# Fitting a helical minibinder to a charged nucleotidase surface

A surface rich in charged and polar groups is difficult to bind, because a partner must replace the hydrogen bonds of the water it displaces while covering what nonpolar area there is. Such a site on a nucleotidase from Ammoniphilus was the target of a 93-residue minibinder. All structures and outcomes here were computed, not measured, and real binding may differ.

Target sequence: MGIDIDGTLTEFDSFIPYFNELLGKQVKPEEIVQYDLHEIFEMDYDDFSKLFDEHSAPVYEQSHPRSCAQEELKWIDDHYNIVYITARLEEFEELTEKWIKEHGFPNSPIVCTGTHNKIPAIKEYHVNYMVEDRLENALHIWEELSVPVFLIDTPYNQATLPSGVHRVTNWREVTNFLKENGGDA

Starting binder: NEDERSRRRFRFFFERMFMQFYVIIDEIRRHGNGDEELIEEIREIMKDIAEEMEEEEDPEKQKELRHELRELYRYFYREFLQGDFEDDDEEQQ

This is the structural model for those sequences.
């Protein structure tokens, strides 16, 4: 069971209040129809990504978990091996581990890949289900590996999905699916 | 090191653009009768660009690869996501 962090374990709009305050903006969650923050905040990519690098630590630290995530991951940990797979840089591994522990999430391996390409980590950890928030990540994983993906419903991932990508509105729908269809983990 | 951070930020942008092609591939599978030959052609082009990008260390050449990938995405978007795919079944045969 592979679990993305940002937007999947955390609320999809965790970053927005921080950058609203920093940039003097009033972006609302319903306006987030795409996940490219530089476009949302109307900044050049290079400028915004440099700004994000300067503020990464406090942005990650102030992120809050999605509803039900703590309870449902406890059930998943009792039935599956968990690995957290994140594009966060390796330098944020300690911060990420602290955040996981502080919020009462299972103490499981954390892979800070430093890349948006999660395919190698999914293979290495023999992931049989992935949980994601980004459409392109879910489609990439399904196309390359035929690993089923739970896509958590957000304004920025609205699309018709292939059979191997399951739209869920919350973490309880993930565990409900596993109770009905899982059994070989 | 700002040079390493700049290269990483460029790589992240490239990776996100690269992954957008999987939206195009999925669309072809659902609407193009699963044209496997076209999908394989797109995958080979993606593979060639990714290999070139991975080996490239010159920032100016990296920017050119990013531009090429963007133009390729726009080309396929016009051909397959703006309805050309739905209006001309004979071109797919």
């Amino acid at each position: 069971m592979g679990i993305d962090i940002d937007g999947t374990l955390t609320e999809f709009d965790s970053f927005i209040p921080y950058f609203n305050e920093l940039l003097g903006k009033q972006v609302k969650p319903e306006e987030i129809v795409q996940y490219d923050l530089h476009e949302i905040f109307e900044m050049d990519y290079d400028d915004f990504s440099k700004l994000f690098d300067e503020h990464s630590a406090p942005v990650y630290e102030q992120s809050h978990p999605r509803s039900c995530a703590q309870e449902e991951l406890k059930w998943i940990d009792d039935h599956y091996n968990i690995v957290y797979i994140t594009a966060r840089l390796e330098e944020f591994e300690e911060l990420t581990e602290k955040w996981i522990k502080e919020h009462g999430f299972p103490n499981s391996p954390i892979v800070c890949t430093g890349t948006h390409n999660k395919i190698p980590a999914i293979k290495e950890y023999h992931v049989n289900y992935m949980v994601e928030d980004r459409l392109e990540n879910a489609l990439h994983i399904w196309e390359e590996l035929s690993v089923p993906v739970f896509l958590i419903d957000t304004p920025y991932n609205q699309a018709t999905l292939p059979s191997g990508v399951h739209r869920v509105t919350n973490w309880r729908e993930v565990t409900n699916f596993l109770k009905e269809n899982g059994g070989d983990a | 090191n700002e040079d390493e951070r700049s290269r990483r930020r460029f790589r992240f942008f490239f990776e996100r653009m690269f992954m957008q092609f999987y939206v195009i591939i999925d669309e072809i599978r659902r609407h193009g009768n699963g044209d496997e030959e076209l999908i394989e052609e797109i995958r080979e082009i993606m593979k060639d660009i990714a290999e070139e990008m991975e080996e490239e260390e010159d920032p100016e050449k990296q920017k050119e690869l990013r531009h090429e990938l963007r133009e390729l995405y726009r080309y396929f978007y016009r051909e397959f996501l703006q309805g050309d795919f739905e209006d001309d079944d004979e071109e797919q045969q």

The binder's first helix made most of the initial contacts. Each step edited the working design, meaning the best sequence up to that point.

## 1. R5Y + R30K

R5Y + R30K was predicted to bind far more weakly than the start. Binder Tyr5, like the arginine, only grazed target Asp53, while Lys30 stayed against target Thr160 and added a hydrogen bond to its backbone. The cost may have been indirect, since binder Arg9 lost its salt bridge to Asp53.

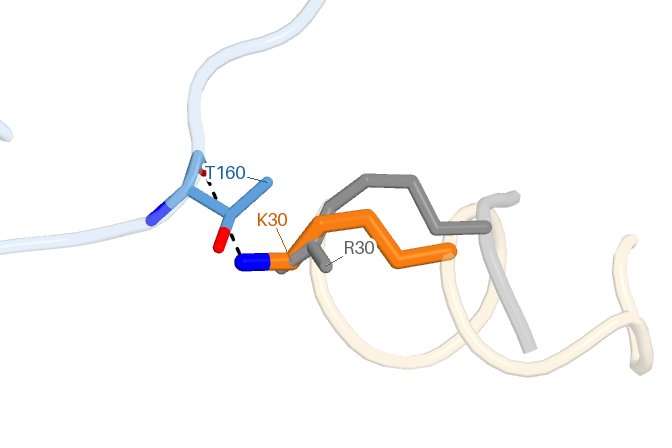
R30K beside target Thr160, with the old side chain gray, the new one orange and the target blue. The close-ups each come from a single predicted structure, whose polar contacts are dashed; the description keeps to bonds found in a majority of the models.

## 2. E4K + E52R

E4K + E52R left predicted binding essentially unchanged and was not kept. Neither binder position touched the target steadily with either charge, which probably explains the tolerance.

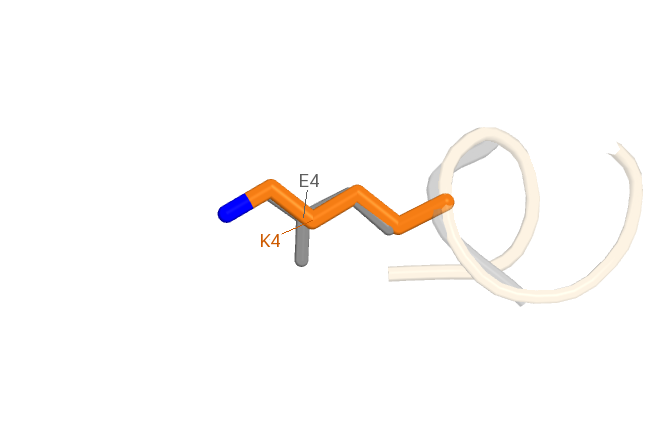
E4K, with no target residue near enough to draw.

## 3. R9Y + R11K

The calculation strongly disfavored R9Y + R11K. Binder Tyr9 still lay against target Ser49 and Lys50, but a neutral ring could not retain the salt bridge to Asp53. Binder Lys11 lost arginine's hydrogen bond to the target's Gly114 backbone. New salt bridges elsewhere evidently did not compensate.

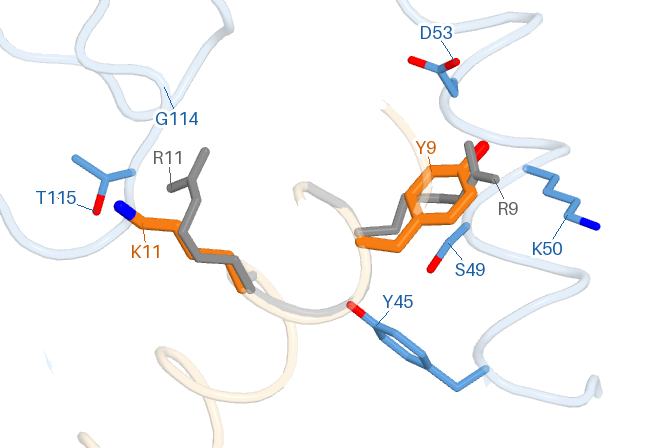
R9Y + R11K with target Tyr45, Ser49, Lys50, Asp53, Gly114 and Thr115.

## 4. Y22T + I25H

With Y22T + I25H, the modelled interface deteriorated severely, and the binder could not be placed reliably. Its Tyr22 had covered target Leu139, His140, Glu143 and Glu144, hydrogen bonding to the last, whereas its Ile25 had only brushed Glu143. Loss of the large ring was therefore the likelier cause.

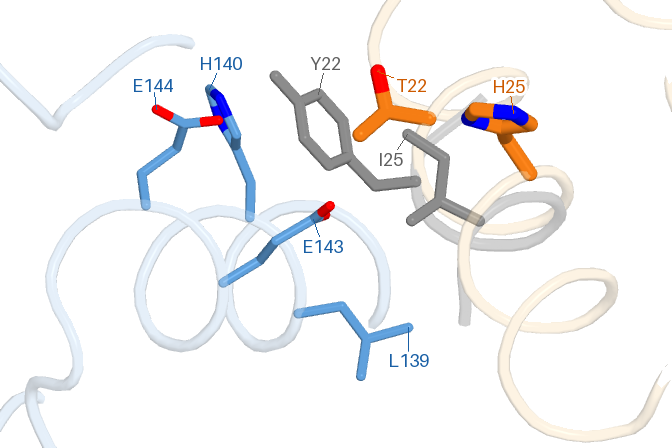
Y22T + I25H with target Leu139, His140, Glu143 and Glu144.

## 5. R30L + R43N

R30L + R43N was heavily disfavored, yielding no dependable model of the complex. Binder Arg30 had rested on target Thr160, and Arg43, on the binder's second helix, had paired with target Glu143 and Glu144. A short, neutral asparagine presumably could not serve those acids.

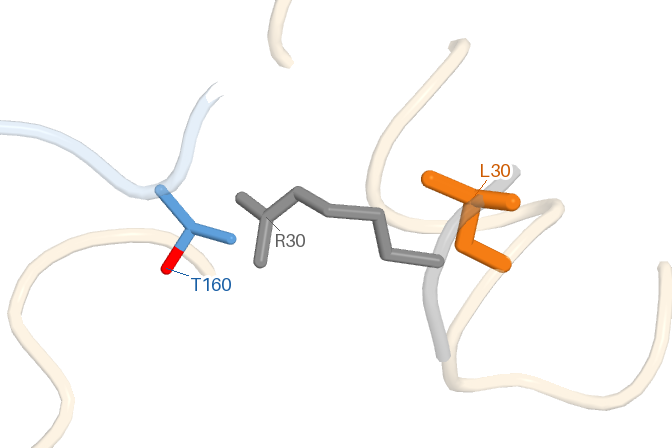
R30L beside target Thr160.

## 6. V23G + R30N

Much weaker binding was predicted for V23G + R30N. Binder Val23 had nestled against target Leu135 and Leu139, a hydrophobic contact that glycine has no side chain to supply. Binder Asn30 scarcely reached target Thr160. The binder's Tyr22 and Asp26 also lost packing, suggesting that this stretch of helix had loosened.

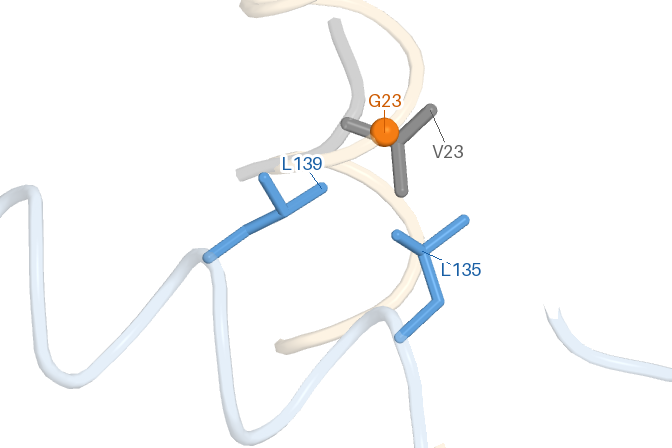
V23G with target Leu135 and Leu139.

## 7. R11E + R43L

The modelled interface deteriorated sharply under R11E + R43L. The binder shifted, and neither new residue held a target contact. Gone were the hydrogen bond to target Gly114 and the salt bridges to Glu143 and Glu144, which may have anchored separate parts of the interface.

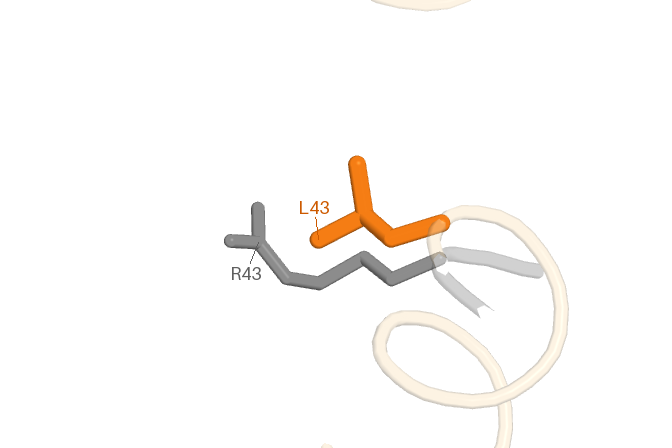
R43L, with the old binder overlaid on the new pose and no target residue within drawing range.

## 8. E15D + R29E

E15D + R29E was strongly disfavored, leaving the binder's placement uncertain. Its Glu15 had hydrogen bonded to target Thr115 and the His116 backbone, and aspartate may have been too short to do so. Reversing binder Arg29 replaced the salt bridge partner of target Glu143 with a potentially repulsive acid.

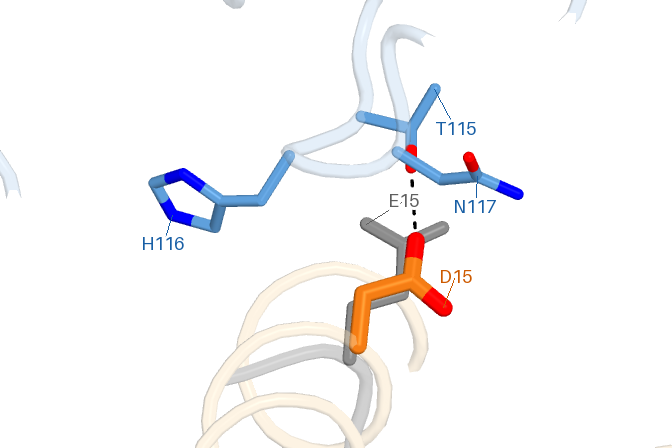
E15D with target Thr115, His116 and Asn117.

## 9. F12R + F13I

F12R + F13I was predicted to bind more tightly and replaced the start as the working design. Binder Phe12 had lain against target loops without hydrogen bonding. Arginine kept the packing with target Leu89 and His116 and added hydrogen bonds to the backbones of Ala87 and Gly114, plausibly because it combines a nonpolar stem with a tip suited to carbonyl oxygens.

Binder Phe13 had contacted only target Tyr45, whereas isoleucine, though losing a backbone hydrogen bond there, also met Asp46 and Ser49. Binder Arg8 gained a salt bridge to target Glu91, while binder Arg16 lost one to target Asp36. Neither edit could be credited alone.

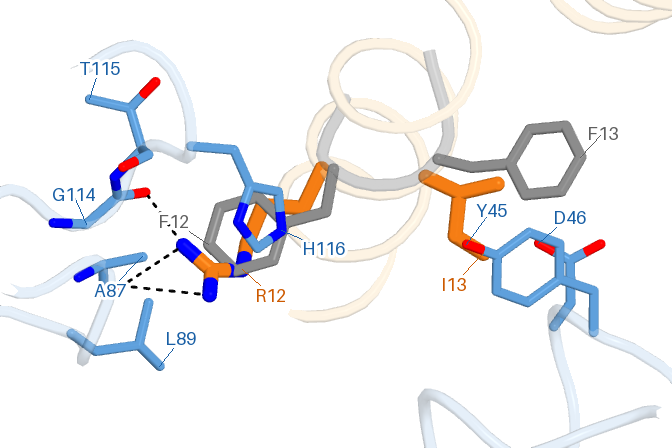
F12R + F13I with target Tyr45, Asp46, Ala87, Leu89, Gly114, Thr115 and His116.

## 10. F10Y + R30W

Against the new working design, F10Y + R30W was disfavored by the calculation. Both residues gained contact, Tyr10 with target Asp46 and Trp30 with target Leu161 and Pro162. However, binder Asp26 lost Pro162, and binder Tyr22 lost packing against target Leu139 and Glu144, so the added bulk may have displaced useful contacts.

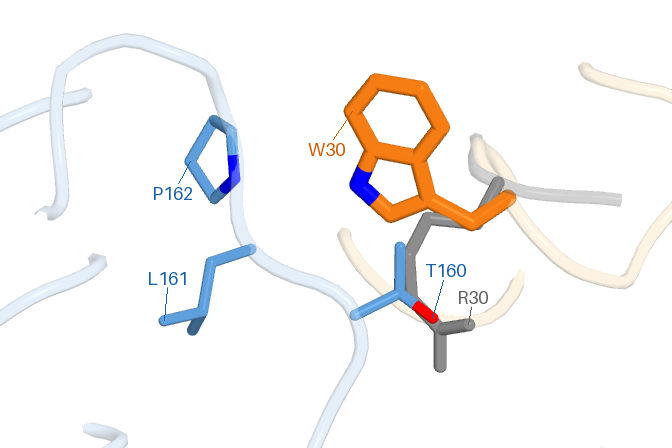
R30W with target Thr160, Leu161 and Pro162, the old binder overlaid on the new pose.

## 11. Y22L + I25Q

Y22L + I25Q was predicted to bind far more weakly, and no trustworthy arrangement emerged. Leucine lacks both the ring and the hydroxyl that binder Tyr22 had offered the target helix. As in step 4, this suggested a need for tyrosine, although binder position 25 changed both times.

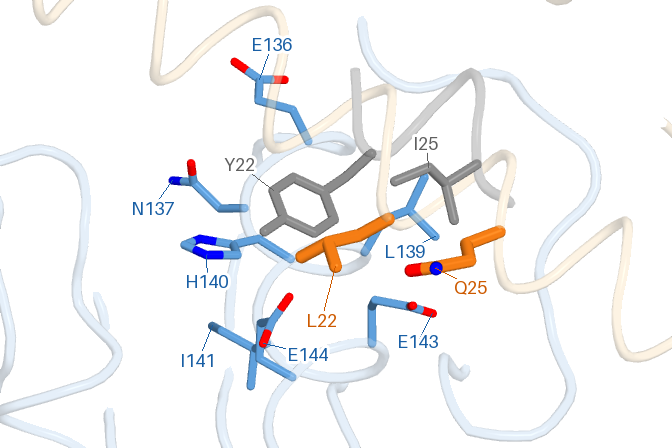
Y22L + I25Q overlaid on the earlier pose, near target Leu139, His140, Glu143 and Glu144.

## 12. Q20K + R66K

The modelled interface deteriorated with Q20K + R66K. Binder Lys20 gave up glutamine's hydrogen bond to target Glu136 and only skimmed that residue and Asp36, possibly leaving its charge poorly paired. Lys66, on the binder's third helix, preserved arginine's salt bridge to target Asp46.

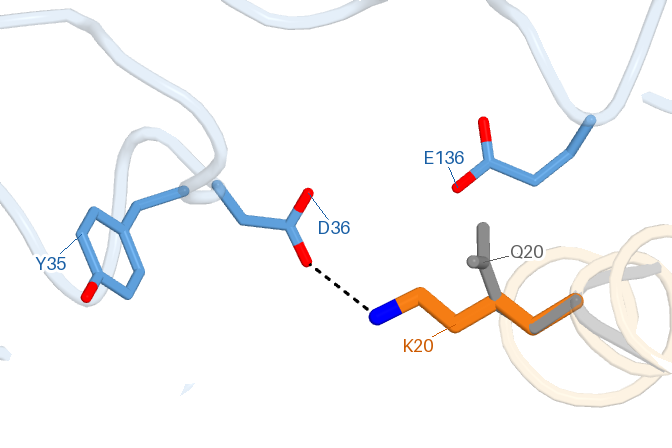
Q20K with target Tyr35, Asp36 and Glu136.

## 13. R5K + D26Q

Weaker binding was expected from R5K + D26Q. Binder Lys5 lost a marginal contact with target Asp53, and Gln26 lay on target Leu139 and Pro162 as aspartate had. The binder's Ile13 and Arg16 lost some packing, but the edited positions offered no clear explanation.

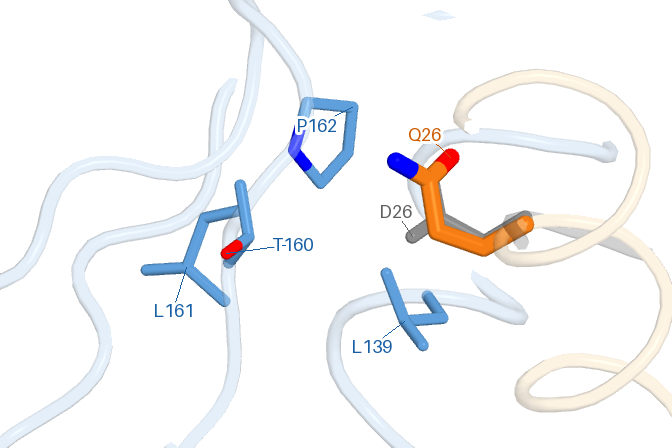
D26Q with target Leu139, Thr160, Leu161 and Pro162.

## 14. R12E + R16K

R12E + R16K made the modelled interface much worse. Unable to donate hydrogen bonds to the target's Ala87 and Gly114 backbones, the Glu12 carboxylate bonded to target Tyr45 instead. Binder Lys16 paired with target Asp36 but lost arginine's bonds to His116, Glu136 and Asn137, suggesting that charge alone could not replace a branched guanidinium group.

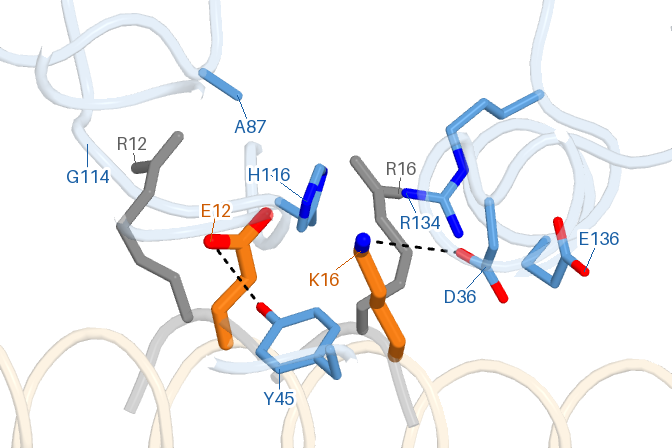
R12E + R16K with target Asp36, Tyr45, Ala87, Gly114, His116, Arg134 and Glu136.

## 15. E2N + R9K

The calculation heavily disfavored E2N + R9K and found no convincing placement. Binder Glu2 had formed a salt bridge with target Lys50, and binder Arg9 another with target Asp53. Asparagine removed the first charge, and lysine may have lacked the reach to sustain the second pair.

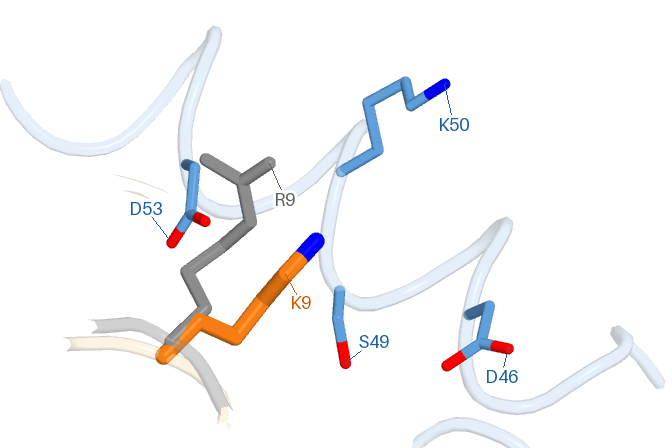
R9K with target Asp46, Ser49, Lys50 and Asp53.

## 16. M19L + Q20K

With M19L + Q20K, the modelled interface improved, and both edits entered the working design. Binder Leu19 retained methionine's packing against target His116, Glu136 and His140, though not Asn137. Binder Lys20 exchanged the hydrogen bond to Glu136 for a salt bridge to target Asp36. The same lysine had formed no such bridge in step 12, so its value apparently depended on the accompanying edit.

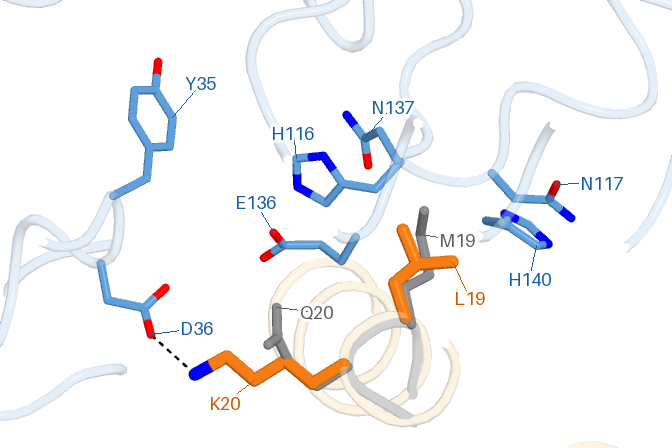
M19L + Q20K with target Asp36, His116, Glu136, Asn137 and His140.

## 17. R12H + E15W

R12H + E15W was predicted to bind much more weakly than the updated working design. Binder His12 touched only target His116, and Trp15 settled against target Asn117. The hydrogen bonds from these positions to target Ala87, Gly114, Thr115 and His116 vanished, and ring packing was probably a poor substitute.

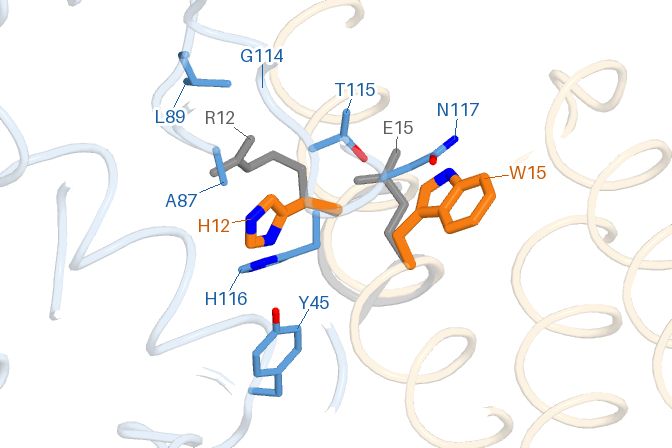
R12H + E15W with target Ala87, Leu89, Gly114, Thr115, His116 and Asn117.

## 18. G83P + Q92Y

G83P + Q92Y made no appreciable difference to the calculation and was not retained. Both positions, in the binder's third helix, lacked lasting target contacts before and after.

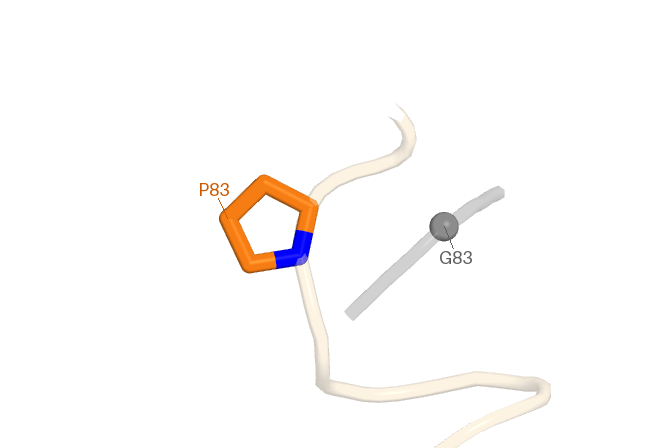
G83P, with the old binder overlaid on the new pose and no target residue close enough to show.

## What the target wants from a binder

The best design combined F12R + F13I + M19L + Q20K and was predicted to bind far more tightly than the start, with a confidently modelled interface.

Final binder: NEDERSRRRFRRIFERMFLKFYVIIDEIRRHGNGDEELIEEIREIMKDIAEEMEEEEDPEKQKELRHELRELYRYFYREFLQGDFEDDDEEQQ

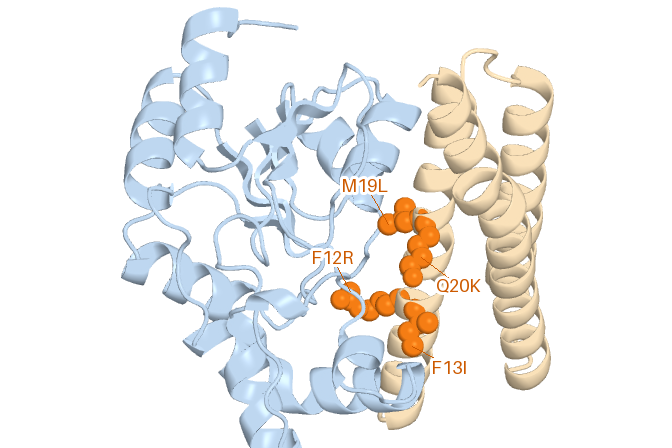
The final complex, with the target pale blue, the binder pale orange and the changed side chains as orange spheres.

Because edits came in pairs, preferences at single positions remained inferences. Facing the target's loops, the predictions favored long hydrogen-bonding side chains: binder Arg12 for the backbones of target Ala87 and Gly114, and binder Glu15 and Arg16 around target His116. Against the target's helices, they favored nonpolar packing from binder Ile13, Leu19 and Val23, together with the ring and hydroxyl of Tyr22. They also favored positive partners for the target's acids: binder Arg9 for Asp53, Arg29 and Arg43 for the Glu143 and Glu144 patch, and Lys20, when accompanied by Leu19, for Asp36.

The predictions disfavored variants that shrank these side chains, removed or reversed their charges, substituted lysine for interface arginines, or added aromatic bulk at the expense of existing contacts.